# Antibody Fv variants against a Pseudomonas DUF4399 domain-containing protein

The target, a DUF4399 domain-containing protein from Pseudomonas: MRSLRWCLLIWLALSAAALSAPRPTYCVLALSELTDGQALRANNGSFSVGVQIQPPLQATHRLRLLLDGQPYGPASETTRLHLLNIDRGEHSLAVQVLAADEVIQQSPTLRFTVLRVRKR

The starting Fv: VH: QVQLVQSGAEVKKPGASVKVSCKAFGYTFTDAGIHWVRQAPGQGLEWVGWIDAKVGITHYAQKFQGRVTMTRDTSISTAYMELSRLRSDDTAVYYCARRLQGSKRAFDSWGQGTMVTVSS VL: DIQMTQSPSSVSASVGDRVTIACQASQYINNNLNWYQQRPGKAPQLLIYAASKLQSGVPSRFSGSGSGTDFTLTINSLQPEDFATYYCQQLLQLPRTFGGGTKLEIK

Structure prediction before any mutation:
């Protein structure tokens, strides 16, 4: 995890040099508890992921997963998001920040693989 | 029938402000947001910002941050865009556009445009 | 921000010709792409949404294709009313960004 306390300092340094460059609303937005290229064994394809976000999620914003390029599940006010019954095979995952019904930011996309369903 | 009707053309001096209105007809105003897009003479389309009509949440393109304010009055189904500290490169036609609801997520209805001319 | 690069910037063509216009996104946008037509002095009008789906009332000579980062608008058998400027737009996220436009002129 990158140091979150440096978010403002990094922006200040870049702002002086890149006044015309766009700045995202959140300087940190990434999936956590899942790494790019990970192969995972999830019971019935069910698991959760964390969201690293800085500054903290605004009260008027929500988080929504993007699974294989498509919205997945409801918009949430929490930084822990759940996936249920995901098919085996290769998938991609990102998280979007929503303001009302508009997407204002999207995280990098992770690739991962769901392995065979494991019986209890 | 969905229609967006904008206020008339404006001529302003540098340093002044302009407020453009956009009155909506033919749909429930609070069900969709209003986007503002401008076009300088002979140039392409440039997104300025958006306002959610229900709650009034806004998001502006970074280049307009600090100079643009978007508001709405739900009692008369009208959105407003105010641009301050005008300069000559703000000369453009300003359009309001409604985002089509559902899976299309497109600007299906546009106002007729408001020419704002900034000259000394 | 997602940059949209559109080519060519202009095309001269005759009635009856086939024209292809390209649009490229600076990052993966899946099928989150719209095409607009703008006639001189008029507001833009929606032609194609979700990269390939025709808006109601749009003639079938218009078609869109592509996904990911590379997209194409094709106009088969140009008609006089098709001479206009065409814009692609990404709708993955705000700010909504447009291609620079392609002006289609009569030869």
């Amino acid at each position: 995890m990158r140091s979150l306390r440096w978010c403002l300092l990094i922006w200040l340094a870049l702002s002086a040099a890149a006044l015309s460059a766009p700045r995202p609303t959140y300087c940190v937005l990434a999936l956590s508890e899942l790494t790019d290229g990970q192969a995972l064994r999830a019971n019935n394809g069910s698991f959760s992921v964390g969201v690293q976000i800085q500054p903290p999620l605004q009260a008027t914003h929500r988080l929504r997963l993007l699974l294989d390029g498509q919205p997945y599940g409801p918009a949430s006010e929490t930084t822990r998001l759940h996936l249920l019954n995901i098919d085996r095979g290769e998938h991609s995952l990102a998280v979007q920040v929503l303001a009302a019904d508009e997407v204002i930011q999207q995280s990098p996309t992770l690739r991962f693989t769901v392995l065979r369903v494991r019986k209890r | 029938q969905v229609q967006l009707v904008q206020s008339g053309a404006e001529v302003k001096k540098p340093g002044a402000s302009v407020k453009v209105s956009c009155k909506a007809f033919g749909y429930t105003f609070t069900d969709a947001g209003i986007h503002w897009v401008r076009q300088a003479p002979g140039q392409g389309l440039e997104w300025v910002g958006w306002i959610d009509a229900k709650v009034g949440i806004t998001h502006y393109a970074q280049k307009f941050q600090g100079r643009v304010t978007m508001t709405r009055d739900t009692s008369i189904s009208t959105a407003y865009m105010e641009l301050s500290r005008l300069r000559s490169d703000d000369t453009a036609v300003y359009y309001c556009a409604r985002r089509l609801q559902g899976s299309k997520r497109a600007f299906d209805s546009w106002g007729q445009g408001t020419m704002v001319t900034v000259s000394s | 921000d997602i940059q949209m690069t559109q080519s060519p910037s202009s095309v001269s063509a005759s009635v009856g010709d086939r024209v292809t216009i390209a649009c490229q996104a600076s990052q993966y946008i899946n099928n989150n792409l719209n095409w607009y037509q703008q006639r001189p002095g008029k507001a833009p009008q929606l032609l194609i949404y979700a990269a390939s789906k025709l808006q109601s009332g749009v003639p079938s000579r218009f078609s869109g294709s592509g996904s990911g980062t590379d997209f194409t608008l094709t106009i088969n058998s140009l008609q006089p009313e098709d001479f206009a400027t065409y814009y692609c737009q990404q709708l993955l996220q705000l700010p909504r960004t447009f291609g620079g436009g392609t002006k289609l002129e009569i030869k």

The site centred on target residues Ala99 to Ile104, where a short loop, Ala100 and Asp101, joined two strands. It presented an acidic pair, Asp101 and Glu102, beside the hydrophobic Val103 and Ile104, with Pro22, Arg23 and Thr60 contributing from other loops. In the starting complex, heavy Trp50 lay against the two alanines, heavy Arg99 paired with both acids, and light CDR-L3 ran along the strand from Glu102 to Ile104.

All structures and binding effects here were computed, and experiments might show something different. Antibody residues are labelled heavy or light and numbered sequentially along each chain. Each step was built on, and compared with, the best design so far, called the baseline.

Step 1. Light Gln93Leu was predicted to improve binding. The glutamine, in CDR-L3, had rested against target Val103, and the leucine kept that contact while also reaching target Gln105. Valine offers no side-chain partner for a polar amide, so an aliphatic neighbour was probably the better match. This variant became the baseline.

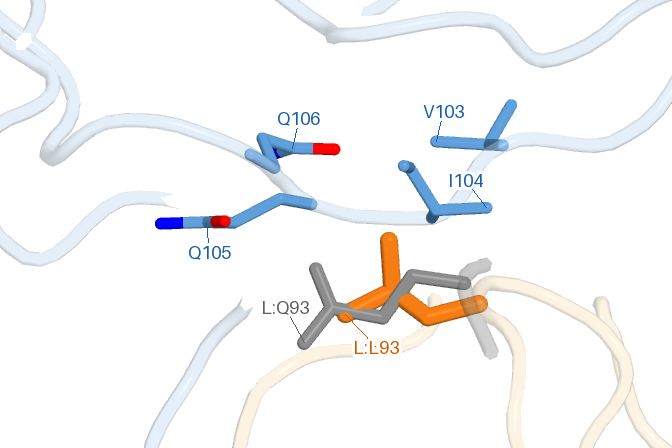
Light Gln93Leu beside target Val103 to Gln106, with the old side chain in gray, the new one in orange and target residues in blue. Dashes in these pictures mark polar contacts in a single prediction; a bond that most other predictions lack is treated as absent in the text.

Step 2. Modeling suggested that, with heavy Asp52Ile/light Leu92Asp, the Fv lost much of its affinity. Heavy Asp52, in CDR-H2, had contacted target Ala100 near the like-charged Asp101, while light Leu92 had grazed target Gln96, Val103 and Gln106. The variant could not be placed reliably, so its contacts were unknown. Bringing a new carboxylate toward an acidic site may have outweighed any repulsion relieved at heavy 52, but neither mutation was tested alone. Both were dropped.

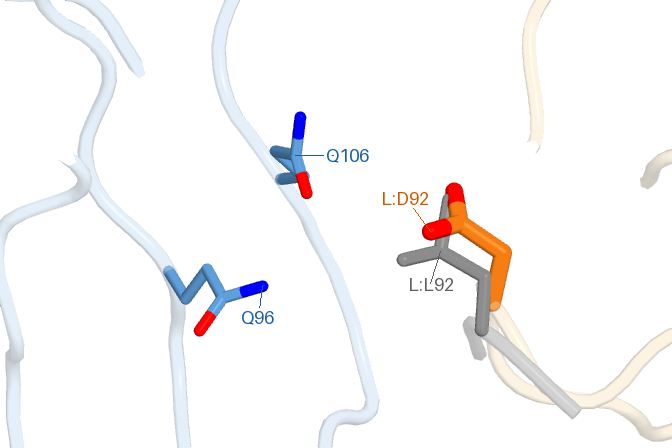
Light Leu92Asp, laid onto the baseline pose, near target Gln96 and Gln106.

Step 3. When light Leu93Tyr was introduced, the prediction was for far looser binding. The leucine had fitted against target Val103 and Gln105, whereas the tyrosine variant gave no trustworthy arrangement of the complex. A long, rigid phenol may have been too bulky for the space beside this strand. The leucine stayed.

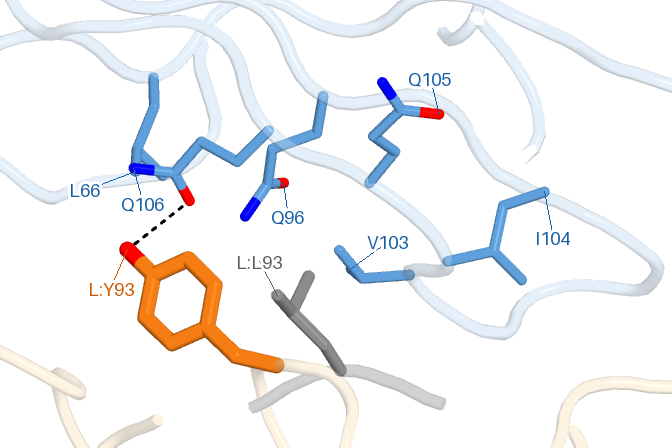
Light Leu93Tyr with target Leu66, Gln96 and Val103 to Gln106.

Step 4. Heavy Val55Ser/Gln101Asn, compared with the baseline, was predicted to enhance affinity. In CDR-H2, heavy Val55 had made no consistent contact, and the serine just brushed target Ala100. In CDR-H3, the marginal contact of heavy Gln101 with target Asp101 gave way to real packing by the asparagine. An amide one methylene shorter may have settled more neatly against the loop, although this step alone could not divide the credit. Both mutations were carried forward.

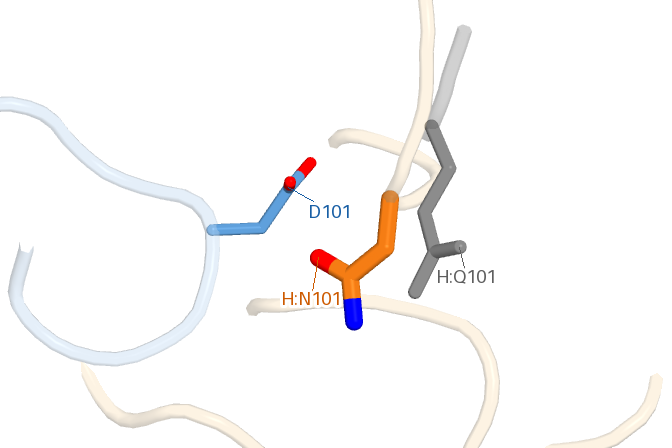
Heavy Gln101Asn next to target Asp101.

Step 5. Light Arg96Tyr improved computed binding. The arginine, in CDR-L3, had formed a salt bridge with target Glu102, and the tyrosine both hydrogen-bonded to that glutamate and lay against it. Heavy Gln62, in the framework, also picked up a contact with target Arg23. Since heavy Arg99 already offered the glutamate a positive charge, a neutral donor with a broad ring plausibly served better than another cation. The tyrosine joined the baseline.

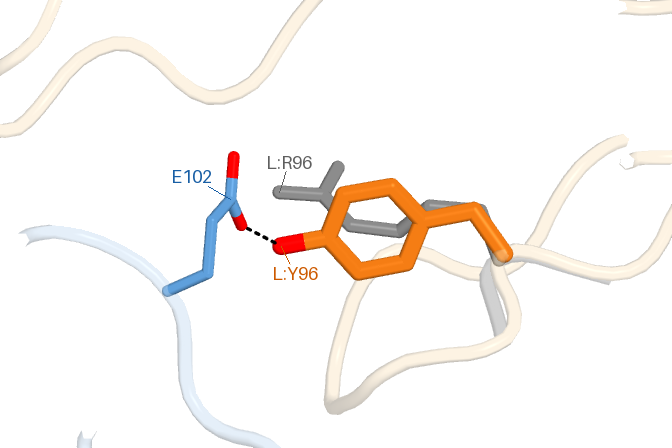
Light Arg96Tyr next to target Glu102.

Step 6. Modeling suggested a large loss of affinity upon heavy Trp50Leu/His59Tyr, both in CDR-H2. The tryptophan had covered target Ala99, Ala100 and Glu102, but the leucine reached only Glu102. The tyrosine met target Ile104, as the histidine had. Heavy Ile57 and Gln62 came away from target Thr60 and Arg23, respectively, while light Asn30 gained a hydrogen bond to the backbone of target Gly69. Loss of the wide indole surface seemed a likely cause, though the larger ring at heavy 59 could have contributed. Neither mutation was kept.

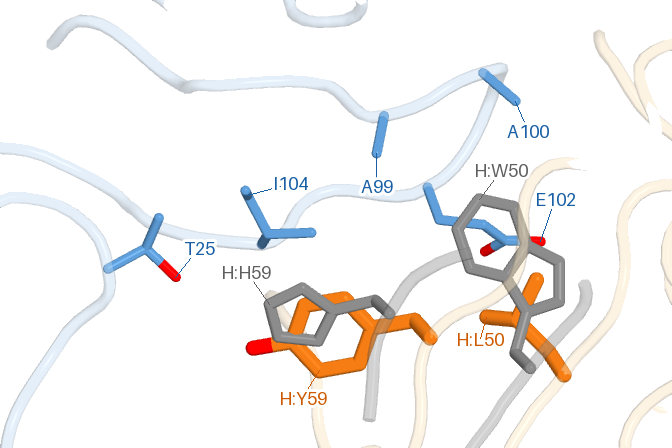
Heavy Trp50Leu/His59Tyr with target Thr25, Ala99, Ala100, Glu102 and Ile104.

Step 7. With heavy His59Arg/Asn101Ser in place, the model showed looser binding. The arginine maintained the contact with target Ile104 and added a hydrogen bond to target Thr25, but the serine scarcely reached target Asp101, where the asparagine had packed. The peripheral contacts shifted just as in step 6. Either the thinner contact with the acidic loop or a rearrangement around the long arginine could have been responsible. The baseline stood.

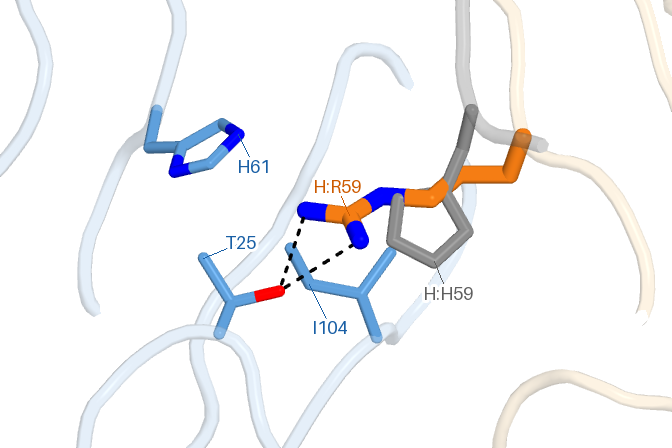
Heavy His59Arg among target Thr25, His61 and Ile104.

Step 8. Heavy His59Asn was predicted to leave affinity about level with the baseline. The asparagine only skimmed target Ile104, against which the histidine had rested, and light Asp1 lost its contact with target Pro22. Neither contact therefore appeared to be worth much. With no clear gain, the histidine was retained.

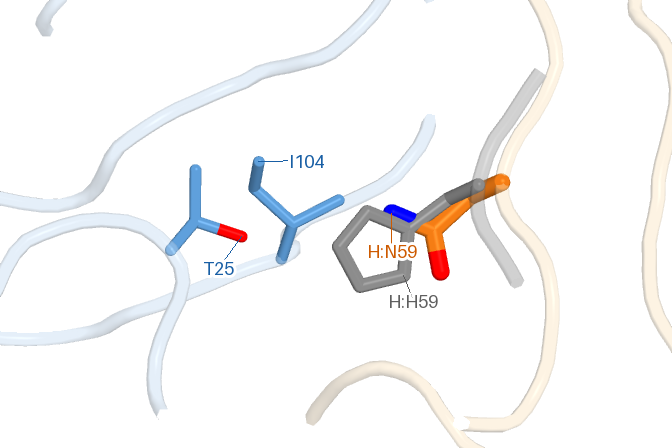
Heavy His59Asn near target Thr25 and Ile104.

Step 9. Light Leu93Lys weakened predicted binding. The lysine still lay against target Val103, while elsewhere heavy Arg105 lost a salt bridge to target Glu102. Although the site was acidic, this position faced a hydrophobic side chain, and a flexible, charged residue was probably a poor substitute for leucine there. The mutation was discarded.

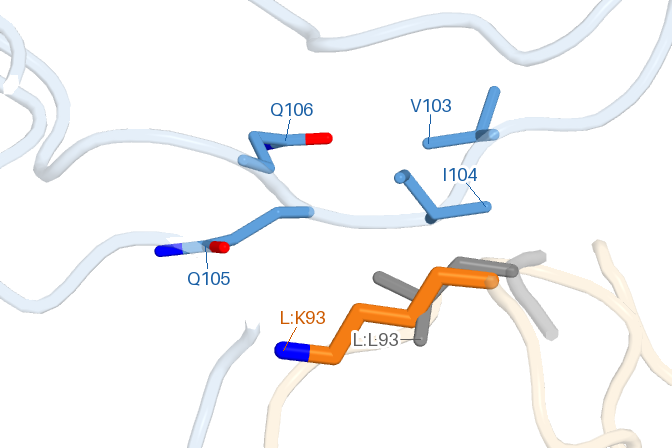
Light Leu93Lys alongside target Val103 to Gln106.

Step 10. Modeling suggested that, upon light Leu91Ser, the Fv gained affinity. Neither side chain at this CDR-L3 position made a persistent contact with the target. The other changes were losses of packing: heavy Gln62 with target Arg23, light Asp1 with target Pro22, and light Tyr96 with target Glu102. The contacts did not explain the gain, though a smaller residue might have let the loop sit more comfortably. The serine was carried forward.

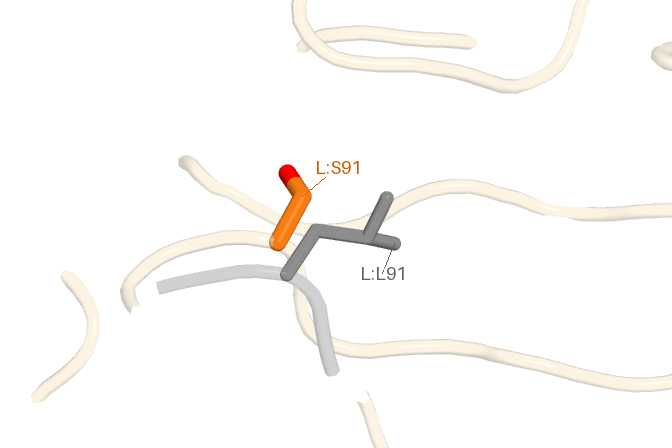
Light Leu91Ser, with no target residue close enough to be drawn.

Step 11. When heavy Arg105Ile was introduced, modelled binding held roughly steady. The arginine, in CDR-H3, had formed a salt bridge with target Glu102, whereas the isoleucine found no lasting contact. Heavy His35 and light Tyr96 both gained packing against that glutamate, which may have compensated, or the bridge may have added little to an already well-supplied carboxylate. The baseline kept its arginine.

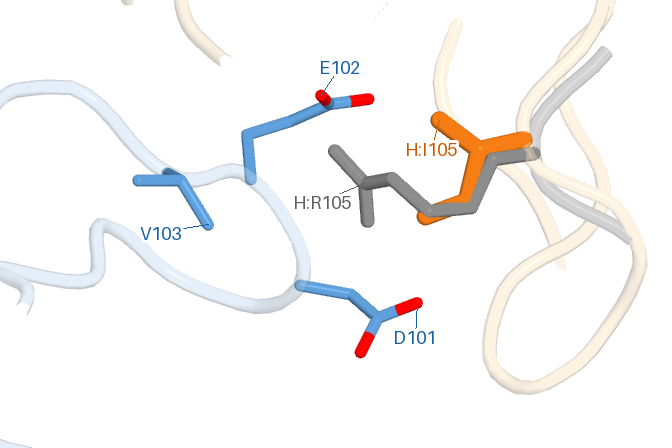
Heavy Arg105Ile with target Asp101, Glu102 and Val103.

Step 12. Light Leu93Asn, relative to the baseline, was predicted to reduce affinity. Where the leucine had sat against target Val103, the asparagine made only glancing contact with that valine and target Gln106. The two side chains are similarly branched, so the loss pointed to a need for nonpolar surface, in keeping with the glutamine and lysine results. The leucine again stayed.

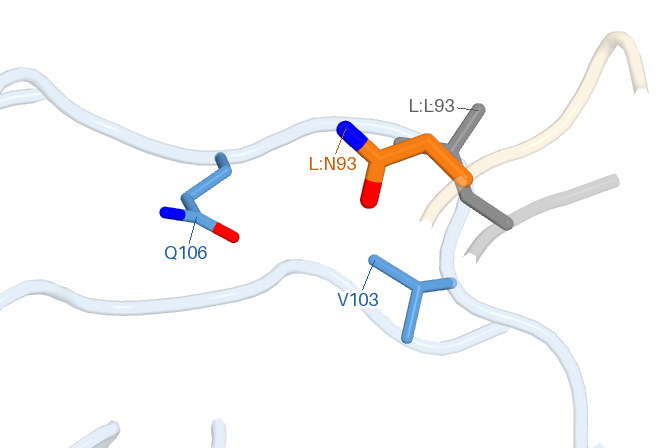
Light Leu93Asn near target Val103 and Gln106.

Step 13. Heavy Trp50Arg/Asn101Lys greatly weakened computed binding. The arginine still met target Glu102 and made a hydrogen bond to the backbone of target Ala99, but it gave up the tryptophan's packing against Ala99 and Ala100, which heavy Ile57 now contacted. The lysine lay against target Asp101, as the asparagine had, without forming a salt bridge. Heavy Arg99 and Gly102 lost their hydrogen bonds to that residue, and the like-charged heavy Asp52 ended up close to it. The pair apparently disturbed the fit around the loop more than the added positive charge could repay. Both were dropped, with their separate effects unresolved.

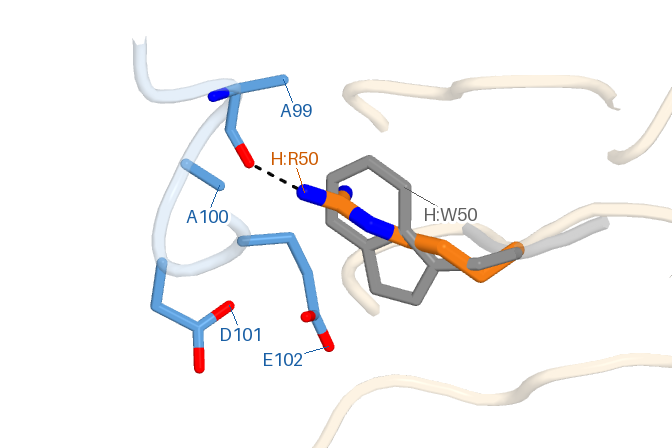
Heavy Trp50Arg beside target Ala99 to Glu102.

Step 14. Modeling suggested that heavy Arg99Leu cost the Fv a great deal of affinity. This CDR-H3 arginine had formed salt bridges with target Asp101 and Glu102, hydrogen-bonded to the backbone of the former and rested against the latter. With leucine, no dependable binding geometry emerged. An aliphatic side chain offers neither charge nor hydrogen bond donors, so this single mutation argued that the arginine anchored the acidic pair. It was not adopted.

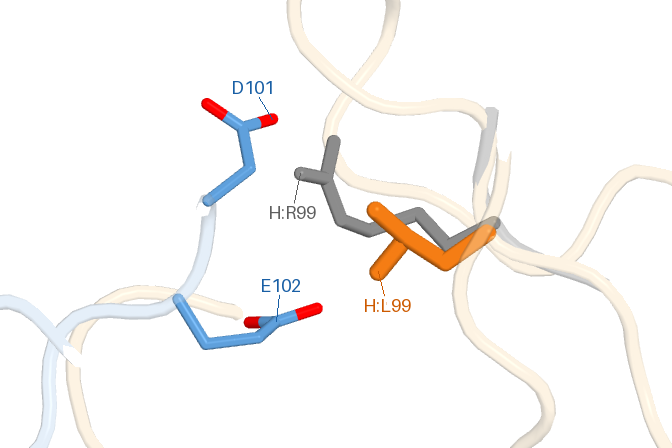
Heavy Arg99Leu, laid onto the baseline pose, with target Asp101 and Glu102.

Step 15. Introducing light Leu93Ile left predicted binding much as it was. The isoleucine preserved the leucine's contact with target Val103 and extended to target Ile104 and Gln105, without evident benefit. Either branching pattern seemed acceptable in an aliphatic side chain of this size. The baseline was unchanged.

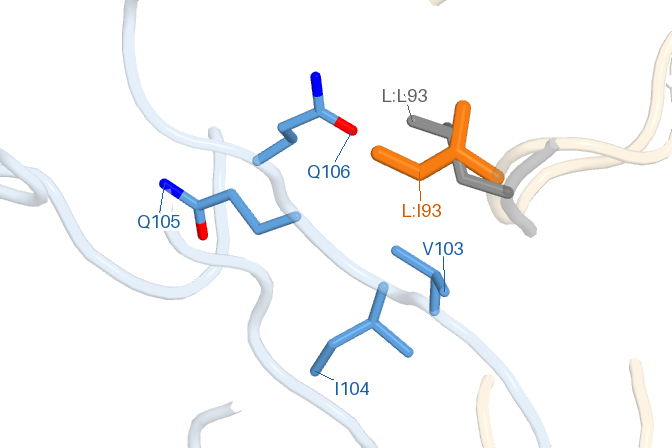
Light Leu93Ile alongside target Val103 to Gln106.

Step 16. Heavy Ser55Val, compared with the baseline, was predicted to roughly preserve affinity. Restoring the starting valine removed a faint contact with target Ala100, while heavy His35 gained packing against target Glu102. This indifference suggested that heavy Gln101Asn had supplied most of the gain in step 4, although the background had since changed. The serine remained.

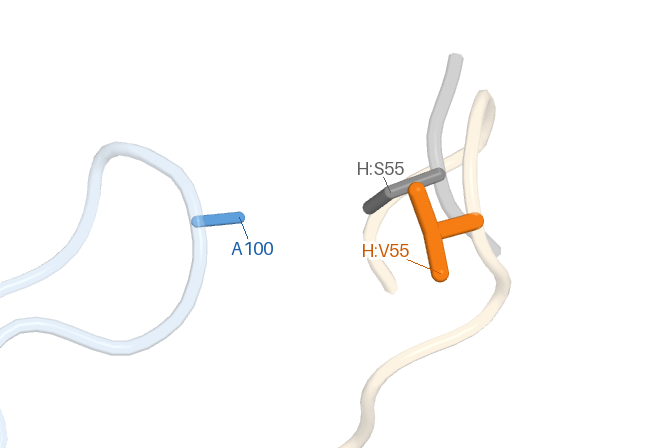
Heavy Ser55Val near target Ala100.

The best design overall was the one from step 10, carrying heavy Val55Ser/Gln101Asn and light Leu91Ser/Gln93Leu/Arg96Tyr. It was predicted to bind far better than the starting Fv, and its interface was modelled with confidence.

Its sequence: VH: QVQLVQSGAEVKKPGASVKVSCKAFGYTFTDAGIHWVRQAPGQGLEWVGWIDAKSGITHYAQKFQGRVTMTRDTSISTAYMELSRLRSDDTAVYYCARRLNGSKRAFDSWGQGTMVTVSS VL: DIQMTQSPSSVSASVGDRVTIACQASQYINNNLNWYQQRPGKAPQLLIYAASKLQSGVPSRFSGSGSGTDFTLTINSLQPEDFATYYCQQSLLLPYTFGGGTKLEIK

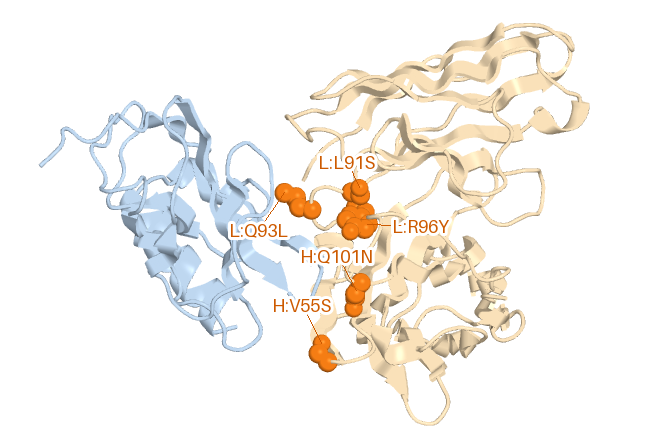
The whole final complex, with the target in pale blue, the Fv in pale orange and side chains that differ from the start as orange spheres.

Taken together, the predictions favored a close polar fit around target Asp101 and Glu102. That meant arginine at heavy 99 to engage both acids, tyrosine at light 96 to join heavy His35 in hydrogen-bonding to Glu102, and probably asparagine at heavy 101, beside the backbone hydrogen bond from heavy Gly102 to Asp101. Against target Val103 they favored leucine or isoleucine at light 93, next to the main-chain pairing made by light Leu94. Tryptophan at heavy 50 appeared worth keeping over the target's two alanines, though it was only ever replaced alongside another mutation. Serine was preferred to leucine at light 91 despite making no steady contact.

The models tolerated valine at heavy 55, asparagine at heavy 59 and isoleucine at heavy 105. They disfavored polar, charged or bulky aromatic residues at light 93, loss of heavy Arg99, and the heavy Asp52Ile/light Leu92Asp pair. Nor did they reward simply adding cations against this acidic site: every variant that introduced an arginine or lysine was predicted to bind less well.